# Mutating a minibinder against a HIT domain-containing protein

Target, a HIT domain-containing protein from the Terrabacteria group (possibly one domain of it): MSHAPPAYTCPFCLLAAGKFGPPLLNWASEVIYRDAQVVAFMAAGQFSTRPGYPGHVLIIPARHFENIYVLPDETTARIQALARRVSLAFKHLGCEGTSTRQHNEPAGNQDVWHDHLHVFPRWANDNLYRQQRTQPANEVREHQAAQLKPYLDAVLRELPLLQLRN

Starting binder, 75 residues: SERRALIRRKAREYVRRARENGDSSYSFVYNVYSYAQKLPKEDALLFIAVLKAQVPDNPNISEFLDRLRDYVLQR

Modelled complex:
Amino acid sequence: MSHAPPAYTCPFCLLAAGKFGPPLLNWASEVIYRDAQVVAFMAAGQFSTRPGYPGHVLIIPARHFENIYVLPDETTARIQALARRVSLAFKHLGCEGTSTRQHNEPAGNQDVWHDHLHVFPRWANDNLYRQQRTQPANEVREHQAAQLKPYLDAVLRELPLLQLRN
Amino acid sequence: SERRALIRRKAREYVRRARENGDSSYSFVYNVYSYAQKLPKEDALLFIAVLKAQVPDNPNISEFLDRLRDYVLQR
């Protein structure tokens, strides 16, 4: 089983802690949801680019779990519950469908050693399996987050996540 | 100096390998960050400068390299 290199500085732990510096690519303005267990934000590498593309979200546990093999069931459930709300928000932006995807270990295309679920919009005949990932500039991702967040907030008012115990 | 020549060679190697392997932004960024963390401040700044010269048309990576330079300057 493959693991992170020794002394790995996890960029998504930094993001979850609100520490937006290297090696993290993302900015604070790209975060669309945060609680004690999960964070959602715009992905630096995205599966599709078309005019007006509404974005591509990653949902991560706030705590460091390397990938799906060690992700606790409670956290798994909350990630999926948030993925439901993100998917509904994308529907409000006019996509024809949504996909989720997770990559585990290098052979599975994992590139950050912190569990992350992809949630992204789809259209008929968008040729996803022939798409190369794009690397939109930070300003593009900030715009995507600003567009999606009001819809996500509205979905969360209608379909709240379960209240966390602290 | 021999050390400066090595640092320039390493920077070019990271870019070459990333292009050949089709590395994602996070794979490239982490490798660059990890190497820069092992270098003295002046050498890390040289490394970053050479990298920036190699990626002029990638604003996402170029902006990251500016953030990394600022991070190193705070050492």
């Amino acid at each position: 089983m493959s693991h992170a290199p020794p002394a790995y500085t996890c960029p998504f732990c930094l993001l979850a802690a609100g520490k937006f510096g290297p090696p993290l690519l993302n900015w604070a303005s790209e975060v669309i949801y945060r609680d004690a267990q999960v964070v959602a934000f715009m992905a630096a590498g995205q599966f599709s680019t078309r005019p007006g593309y509404p974005g591509h979200v990653l949902i991560i546990p706030a705590r460091h779990f390397e990938n799906i093999y060690v992700l606790p069931d409670e956290t798994t459930a909350r990630i999926q519950a948030l993925a439901r709300r993100v998917s509904l928000a994308f529907k409000h932006l006019g996509c024809e469908g949504t996909s989720t995807r997770q990559h585990n270990e290098p052979a599975g295309n994992q590139d950050v050693w912190h569990d992350h679920l992809h949630v992204f919009p789809r259209w008929a005949n968008d040729n996803l399996y022939r798409q190369q990932r794009t690397q939109p500039a930070n300003e593009v991702r900030e715009h995507q987050a600003a567009q999606l967040k009001p819809y996500l907030d509205a979905v969360l008012r209608e379909l709240p996540l379960l209240q966390l115990r602290n | 100096s021999e050390r400066r020549a090595l640092i320039r060679r390493k920077a070019r190697e990271y870019v070459r390998r990333a292009r050949e392997n089709g590395d994602s932004s996070y794979s490239f960024v982490y490798n660059v960050y990890s190497y820069a963390q092992k270098l003295p401040k002046e050498d890390a700044l040289l490394f970053i400068a050479v990298l920036k010269a190699q990626v002029p048309d990638n604003p996402n990576i170029s902006e990251f390299l500016d953030r990394l330079r600022d991070y190193v300057l705070q050492r």

The site was mostly loop, including target Y8, T9, F20 through W27, D111, V112 and Q135 through A137. Target helices contributed P11, F12, N138, E139 and R141. The binder faced it mainly with helices 2 and 4, and the starting design was the first running best. All structures and binding outcomes here were computed, and none was measured experimentally.

## Design 1: N60Y+R67V

Binder N60 grazed target L25, Q135 and their neighbours. Binder R67 hydrogen-bonded to the backbone of target F20, L24 and L25 and lay against W27. Carrying N60Y+R67V, the binder was predicted to interact far more weakly than the running best. No reliable pose emerged. Valine cannot replace arginine's hydrogen bonds, though the bulky tyrosine may also have interfered.

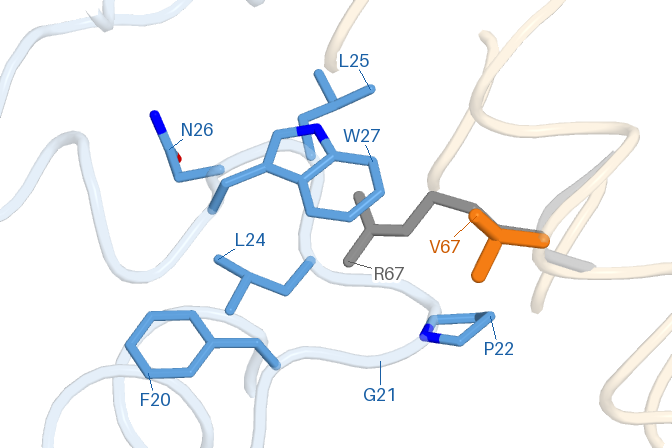
R67V overlaid on the earlier pose near target F20, L24, L25 and W27, with the old side chain gray, the new one orange and target residues blue. Dashes in these pictures mark polar contacts in a single prediction; the text follows the consensus of the predictions, so the two can differ.

## Design 2: S24Y+S25Q+R67F

Binder S24 and S25 hydrogen-bonded to target D111 and Q135 respectively, and binder R67 held the target loop's backbone. With S24Y+S25Q+R67F applied, predicted binding was greatly reduced. The binder's placement was uncertain. Phenylalanine offers backbone carbonyls no hydrogen bond donor, and enlarging the serines could have added crowding.

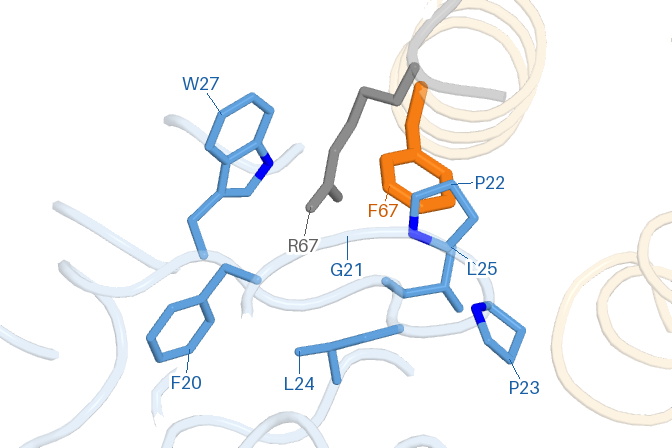
R67F overlaid on the earlier pose beside target F20, L24, L25 and W27.

## Design 3: Y33F+R67Q

Binder Y33 rested on target T9, P22 and P23, while binder R67 bonded to the same proline-bearing loop. For the Y33F+R67Q variant, predicted binding deteriorated sharply. In a different pose, binder F33 met target T9, L14, P23 and L24, and binder Q67 merely touched target P22. Glutamine may lack the reach and charge to anchor this loop.

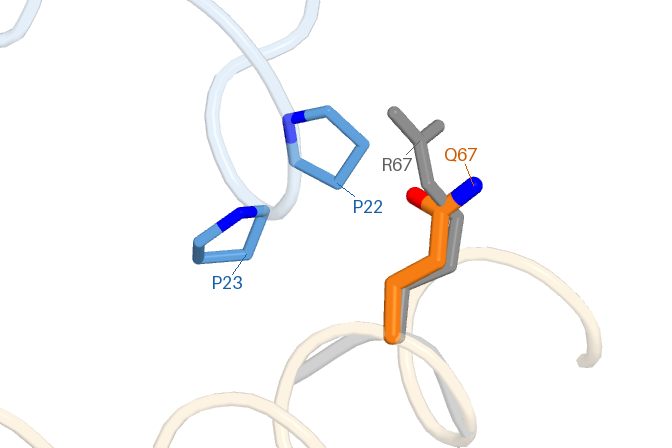
R67Q near target P22 and P23, with the old binder overlaid on the new pose.

## Design 4: Y33E+E63D

Binder Y33 covered target T9, P22 and P23. Binder E63 hydrogen-bonded to target N138, close to the like-charged E139. Against the running best, Y33E+E63D was predicted to bind much more weakly. It found no dependable pose. A carboxylate probably suited the nonpolar prolines poorly, and aspartate shortened the binder's reach while keeping the negative charge.

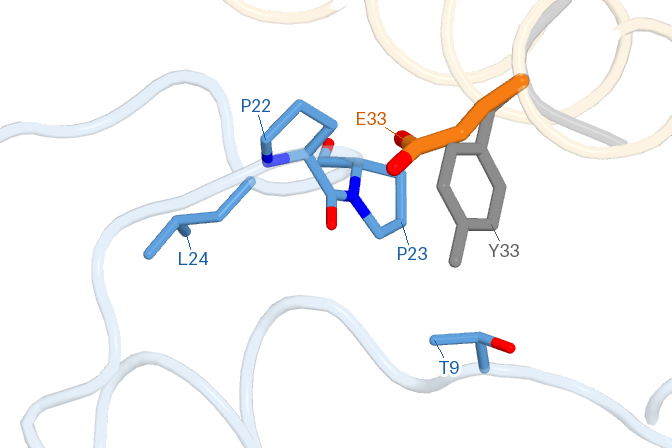
Y33E overlaid on the earlier pose beside target T9, P22, P23 and L24.

## Design 5: S24K+Y26F+F64I

Binder S24 bonded to target D111, and binder F64 lay on target P22, P23 and L25. Binder Y26 nestled among target P11, F12, L24, L25 and V112, hydrogen-bonding to N26 and the L25 backbone. Carrying S24K+Y26F+F64I, the binder formed a far weaker predicted interaction. Its pose was unresolved. Losing the tyrosine hydroxyl, the small serine or the ring at 64 could each have contributed.

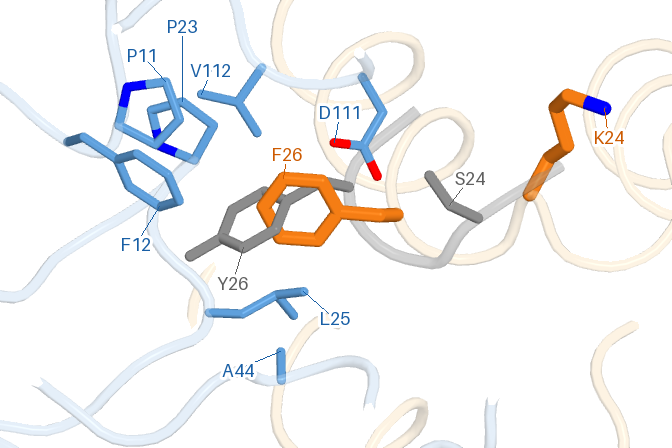
Y26F and S24K overlaid on the earlier pose near target F12, L25, D111 and V112.

## Design 6: V29I+R67P

Binder V29 touched target P23 and L25, and binder R67 bonded to the nearby target backbone. With V29I+R67P applied, modelled binding fell steeply. The pose shifted: binder I29 retained only target L25, and binder P67 just brushed target N138. Hydrogen bonds to target D111 passed from binder S24 to Y26 and S27, and the bond to target Q135 vanished. Proline probably strained helix 4 besides removing arginine's bonds.

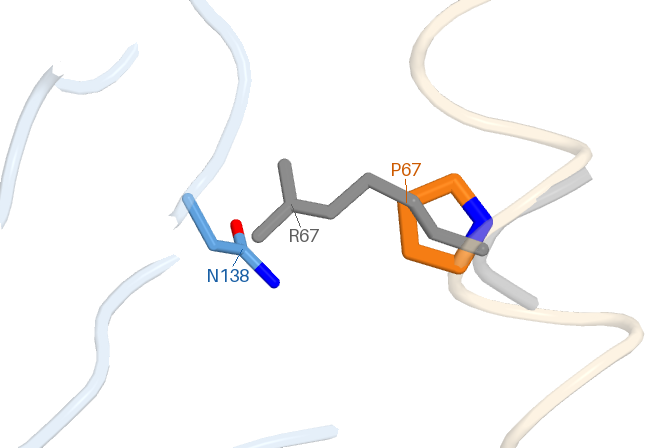
R67P near target N138, with the old binder overlaid on the new pose.

## Design 7: N60S+E63Q+Y71M

Binder N60 made only glancing contacts, E63 bonded to target N138 beside E139, and binder Y71 lay on target P22. For the N60S+E63Q+Y71M variant, predicted binding improved, making it the running best. Binder S60 settled against target Q135, Q63 hydrogen-bonded to target E139 and the N138 backbone, and binder M71 kept the P22 contact. Binder R67 gained target P22 but lost its bonds to L24 and L25. Relieved charge repulsion and a better fit at 60 were both plausible causes.

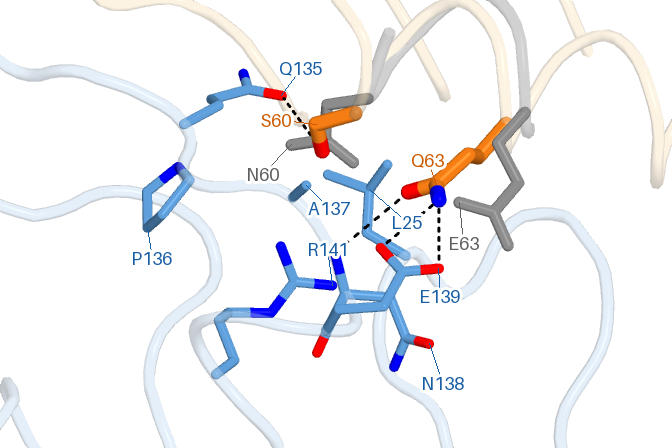
N60S and E63Q beside target Q135, N138, E139 and R141.

## Design 8: V29A+Y33F

Binder V29 contacted target P23 and L25, and binder Y33 contacted target T9, P22 and P23. Against the running best, V29A+Y33F was predicted to bind tighter, and it was carried forward. Binder A29 touched only target L25, F33 kept the tyrosine's partners, and binder S25 lost target Q135. These contacts did not explain the gain, though alanine generally favors helices. Y33F being tolerated here pointed toward R67Q as the problem in design 3.

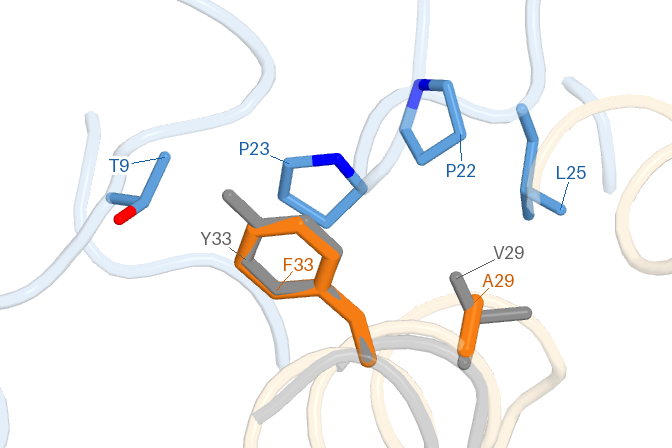
Y33F and V29A beside target T9, P22, P23 and L25.

## Design 9: Y26K+F33Q

Binder Y26 touched target F12, L25 and V112 and bonded to N26, while binder F33 covered target T9, P22 and P23. Carrying Y26K+F33Q, the binder was expected to interact far more weakly than the running best. No trustworthy pose appeared. Both mutations replaced rings with flexible polar chains, probably a poor match for these largely nonpolar surfaces.

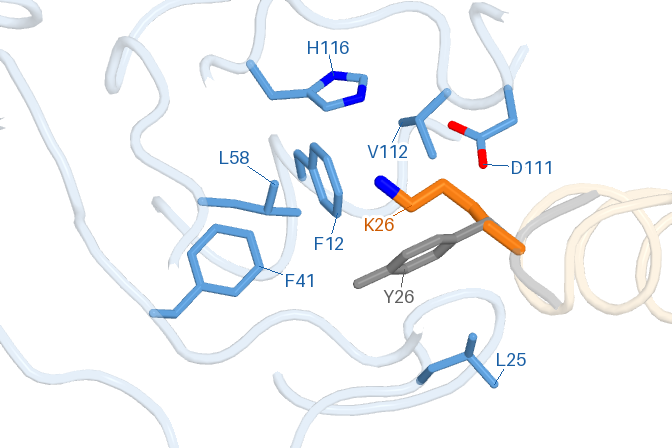
Y26K overlaid on the earlier pose near target F12, L25, D111 and V112.

## Design 10: E2Q+Q63E+M71Y

Binder E2 had no lasting target contact. Binder Q63 touched target A137 and bonded to N138 and E139, and binder M71 lay on target P22. With E2Q+Q63E+M71Y applied, predicted binding was roughly maintained, and the running best stayed. Binder Q2 remained unengaged, E63 lost only the bond to target E139, and binder Y71 still met target P22. Reverting 63 and 71 at little cost hinted that N60S had mattered in design 7, without isolating it.

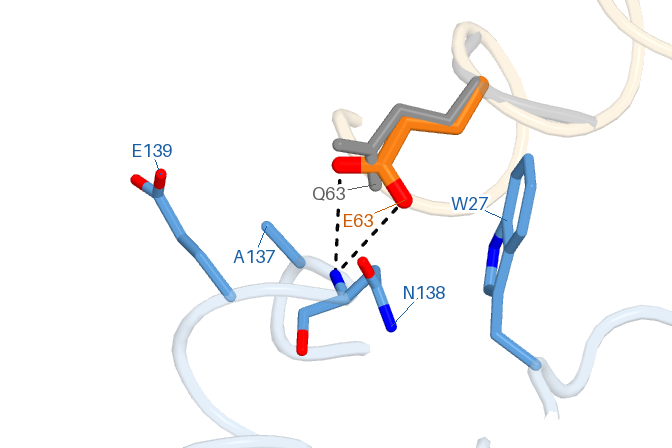
Q63E beside target A137, N138 and E139.

## Design 11: Y26R+Y30W

Binder Y26 sat among target F12, L25 and V112 and bonded to N26. Binder Y30 lay on target Y8, T9 and P23 and bonded to the T9 backbone. For the Y26R+Y30W variant, predicted binding deteriorated. Binder R26 formed a salt bridge with target D111 and binder W30 reached target P5, but both tyrosines' hydrogen bonds disappeared. The new contacts apparently did not compensate.

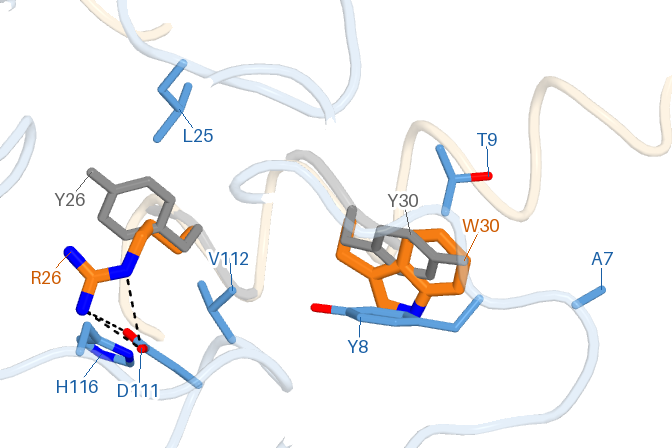
Y26R and Y30W near target Y8, T9, L25 and D111.

## Design 12: S25D+S27I

Binder S25 only skimmed target L25 and Q135, and binder S27 scarcely reached target D111. Against the running best, S25D+S27I was predicted to bind tighter, and it took over. Binder D25 now pressed against target Q135, and binder I27 against target D111. The larger side chains probably filled gaps at the rim, and aspartate also suits a helix's first turn.

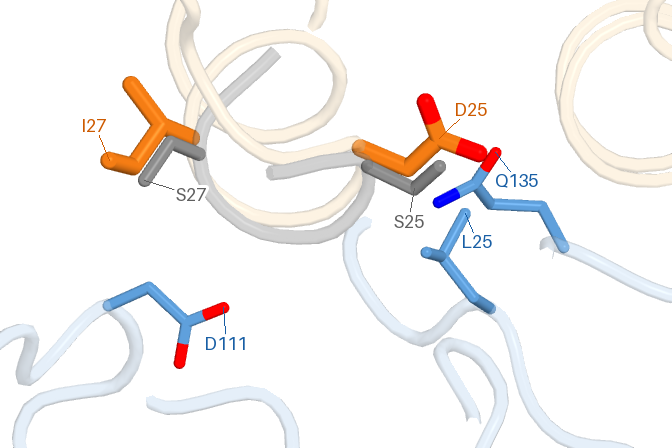
S25D and S27I beside target L25, D111 and Q135.

## Design 13: D25E+Y26F+A29V

Binder D25 touched target Q135, and binder A29 touched target L25. Binder Y26 lay by target P11, F12 and L24, bonding to N26 and the L25 backbone. Carrying D25E+Y26F+A29V, the binder formed a weaker predicted interaction than the running best. Binder E25 gained a salt bridge to target R133 and a hydrogen bond to Q135, and binder V29 regained target P23. Binder F26, however, made no hydrogen bonds and traded target P11, F12 and L24 for A44 and D111. The missing hydroxyl may have held the ring in place.

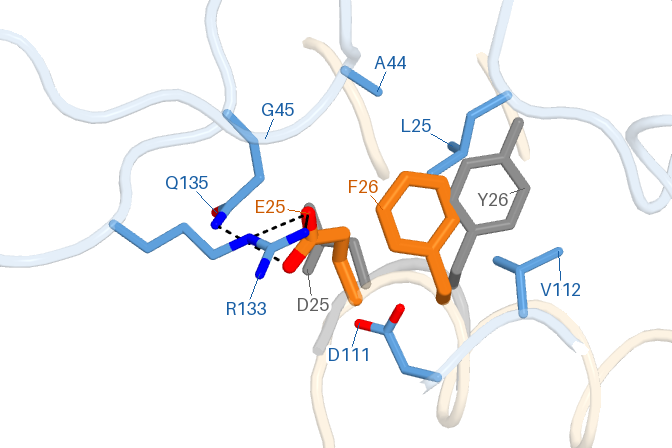
Y26F and D25E near target L25, A44, D111, R133 and Q135.

## Design 14: Y30N+S60V

Binder Y30 covered target Y8, T9 and P23 and bonded to the T9 backbone. Binder S60 touched target Q135 and bonded to R141. With Y30N+S60V applied, predicted binding was about unchanged, so the running best remained. Binder N30 preserved the backbone bond, suggesting that a ring was not essential there. Binder V60 lost the bond to target R141 but gained L25 and A44, perhaps an even exchange.

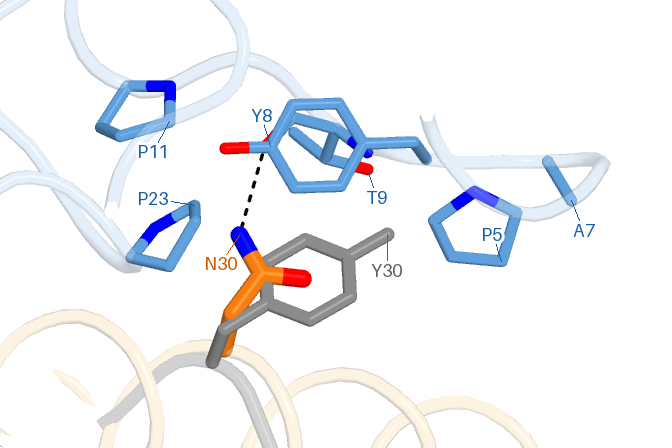
Y30N beside target Y8, T9 and P23.

## Design 15: F33I+P59Q+M71L

Binder F33 rested on target T9, P22 and P23, binder P59 on target A137, and binder M71 on target P22. For the F33I+P59Q+M71L variant, predicted binding deteriorated severely. Binder Q59 kept its partner, but I33 lost target T9 and binder L71 no longer held target P22. Binder Y30 also let go of target T9 and P23. The shorter, branched side chains probably could not span this surface.

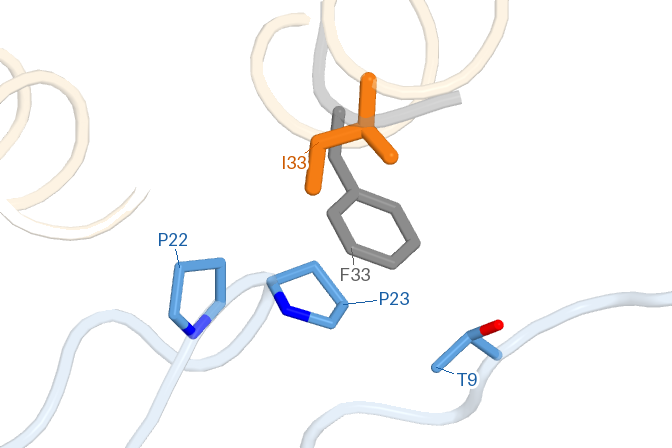
F33I beside target T9, P22 and P23.

## What the target wants

The overall best was design 12, carrying S25D+S27I+V29A+Y33F+N60S+E63Q+Y71M. It was predicted to bind far better than the start, with a confidently modelled interface.

Final binder: SERRALIRRKAREYVRRARENGDSDYIFAYNVFSYAQKLPKEDALLFIAVLKAQVPDNPSISQFLDRLRDMVLQR

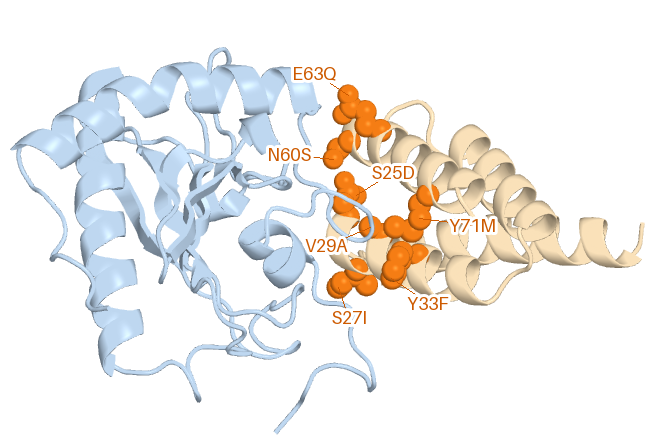
The whole final complex, with the target pale blue, the binder pale orange and side chains that differ from the start as orange spheres.

Mutations always came in groups, so preferences at single positions were inferred. The predictions favored tyrosine at binder 26, combining nonpolar packing with hydrogen bonds to target L25 and N26. They also favored arginine at binder 67, which finally bonded to the backbone of target F20 and N26. Every variant replacing either fared worse.

Target P22 and P23 appeared to want broad nonpolar cover: an aromatic ring at binder 33, supported by F64, L68 and methionine or tyrosine at 71. Binder 30 did best with tyrosine or asparagine bonding to the target T9 backbone. Elsewhere on the binder, the predictions favored S24, D25 and I27 at the rim, alanine at 29 and a compact residue at 60, and accepted glutamine or glutamate at 63.

They disfavored polar or branched residues at binder 33, proline within helix 4, and salt bridges gained at the expense of binder Y26's hydrogen bonds.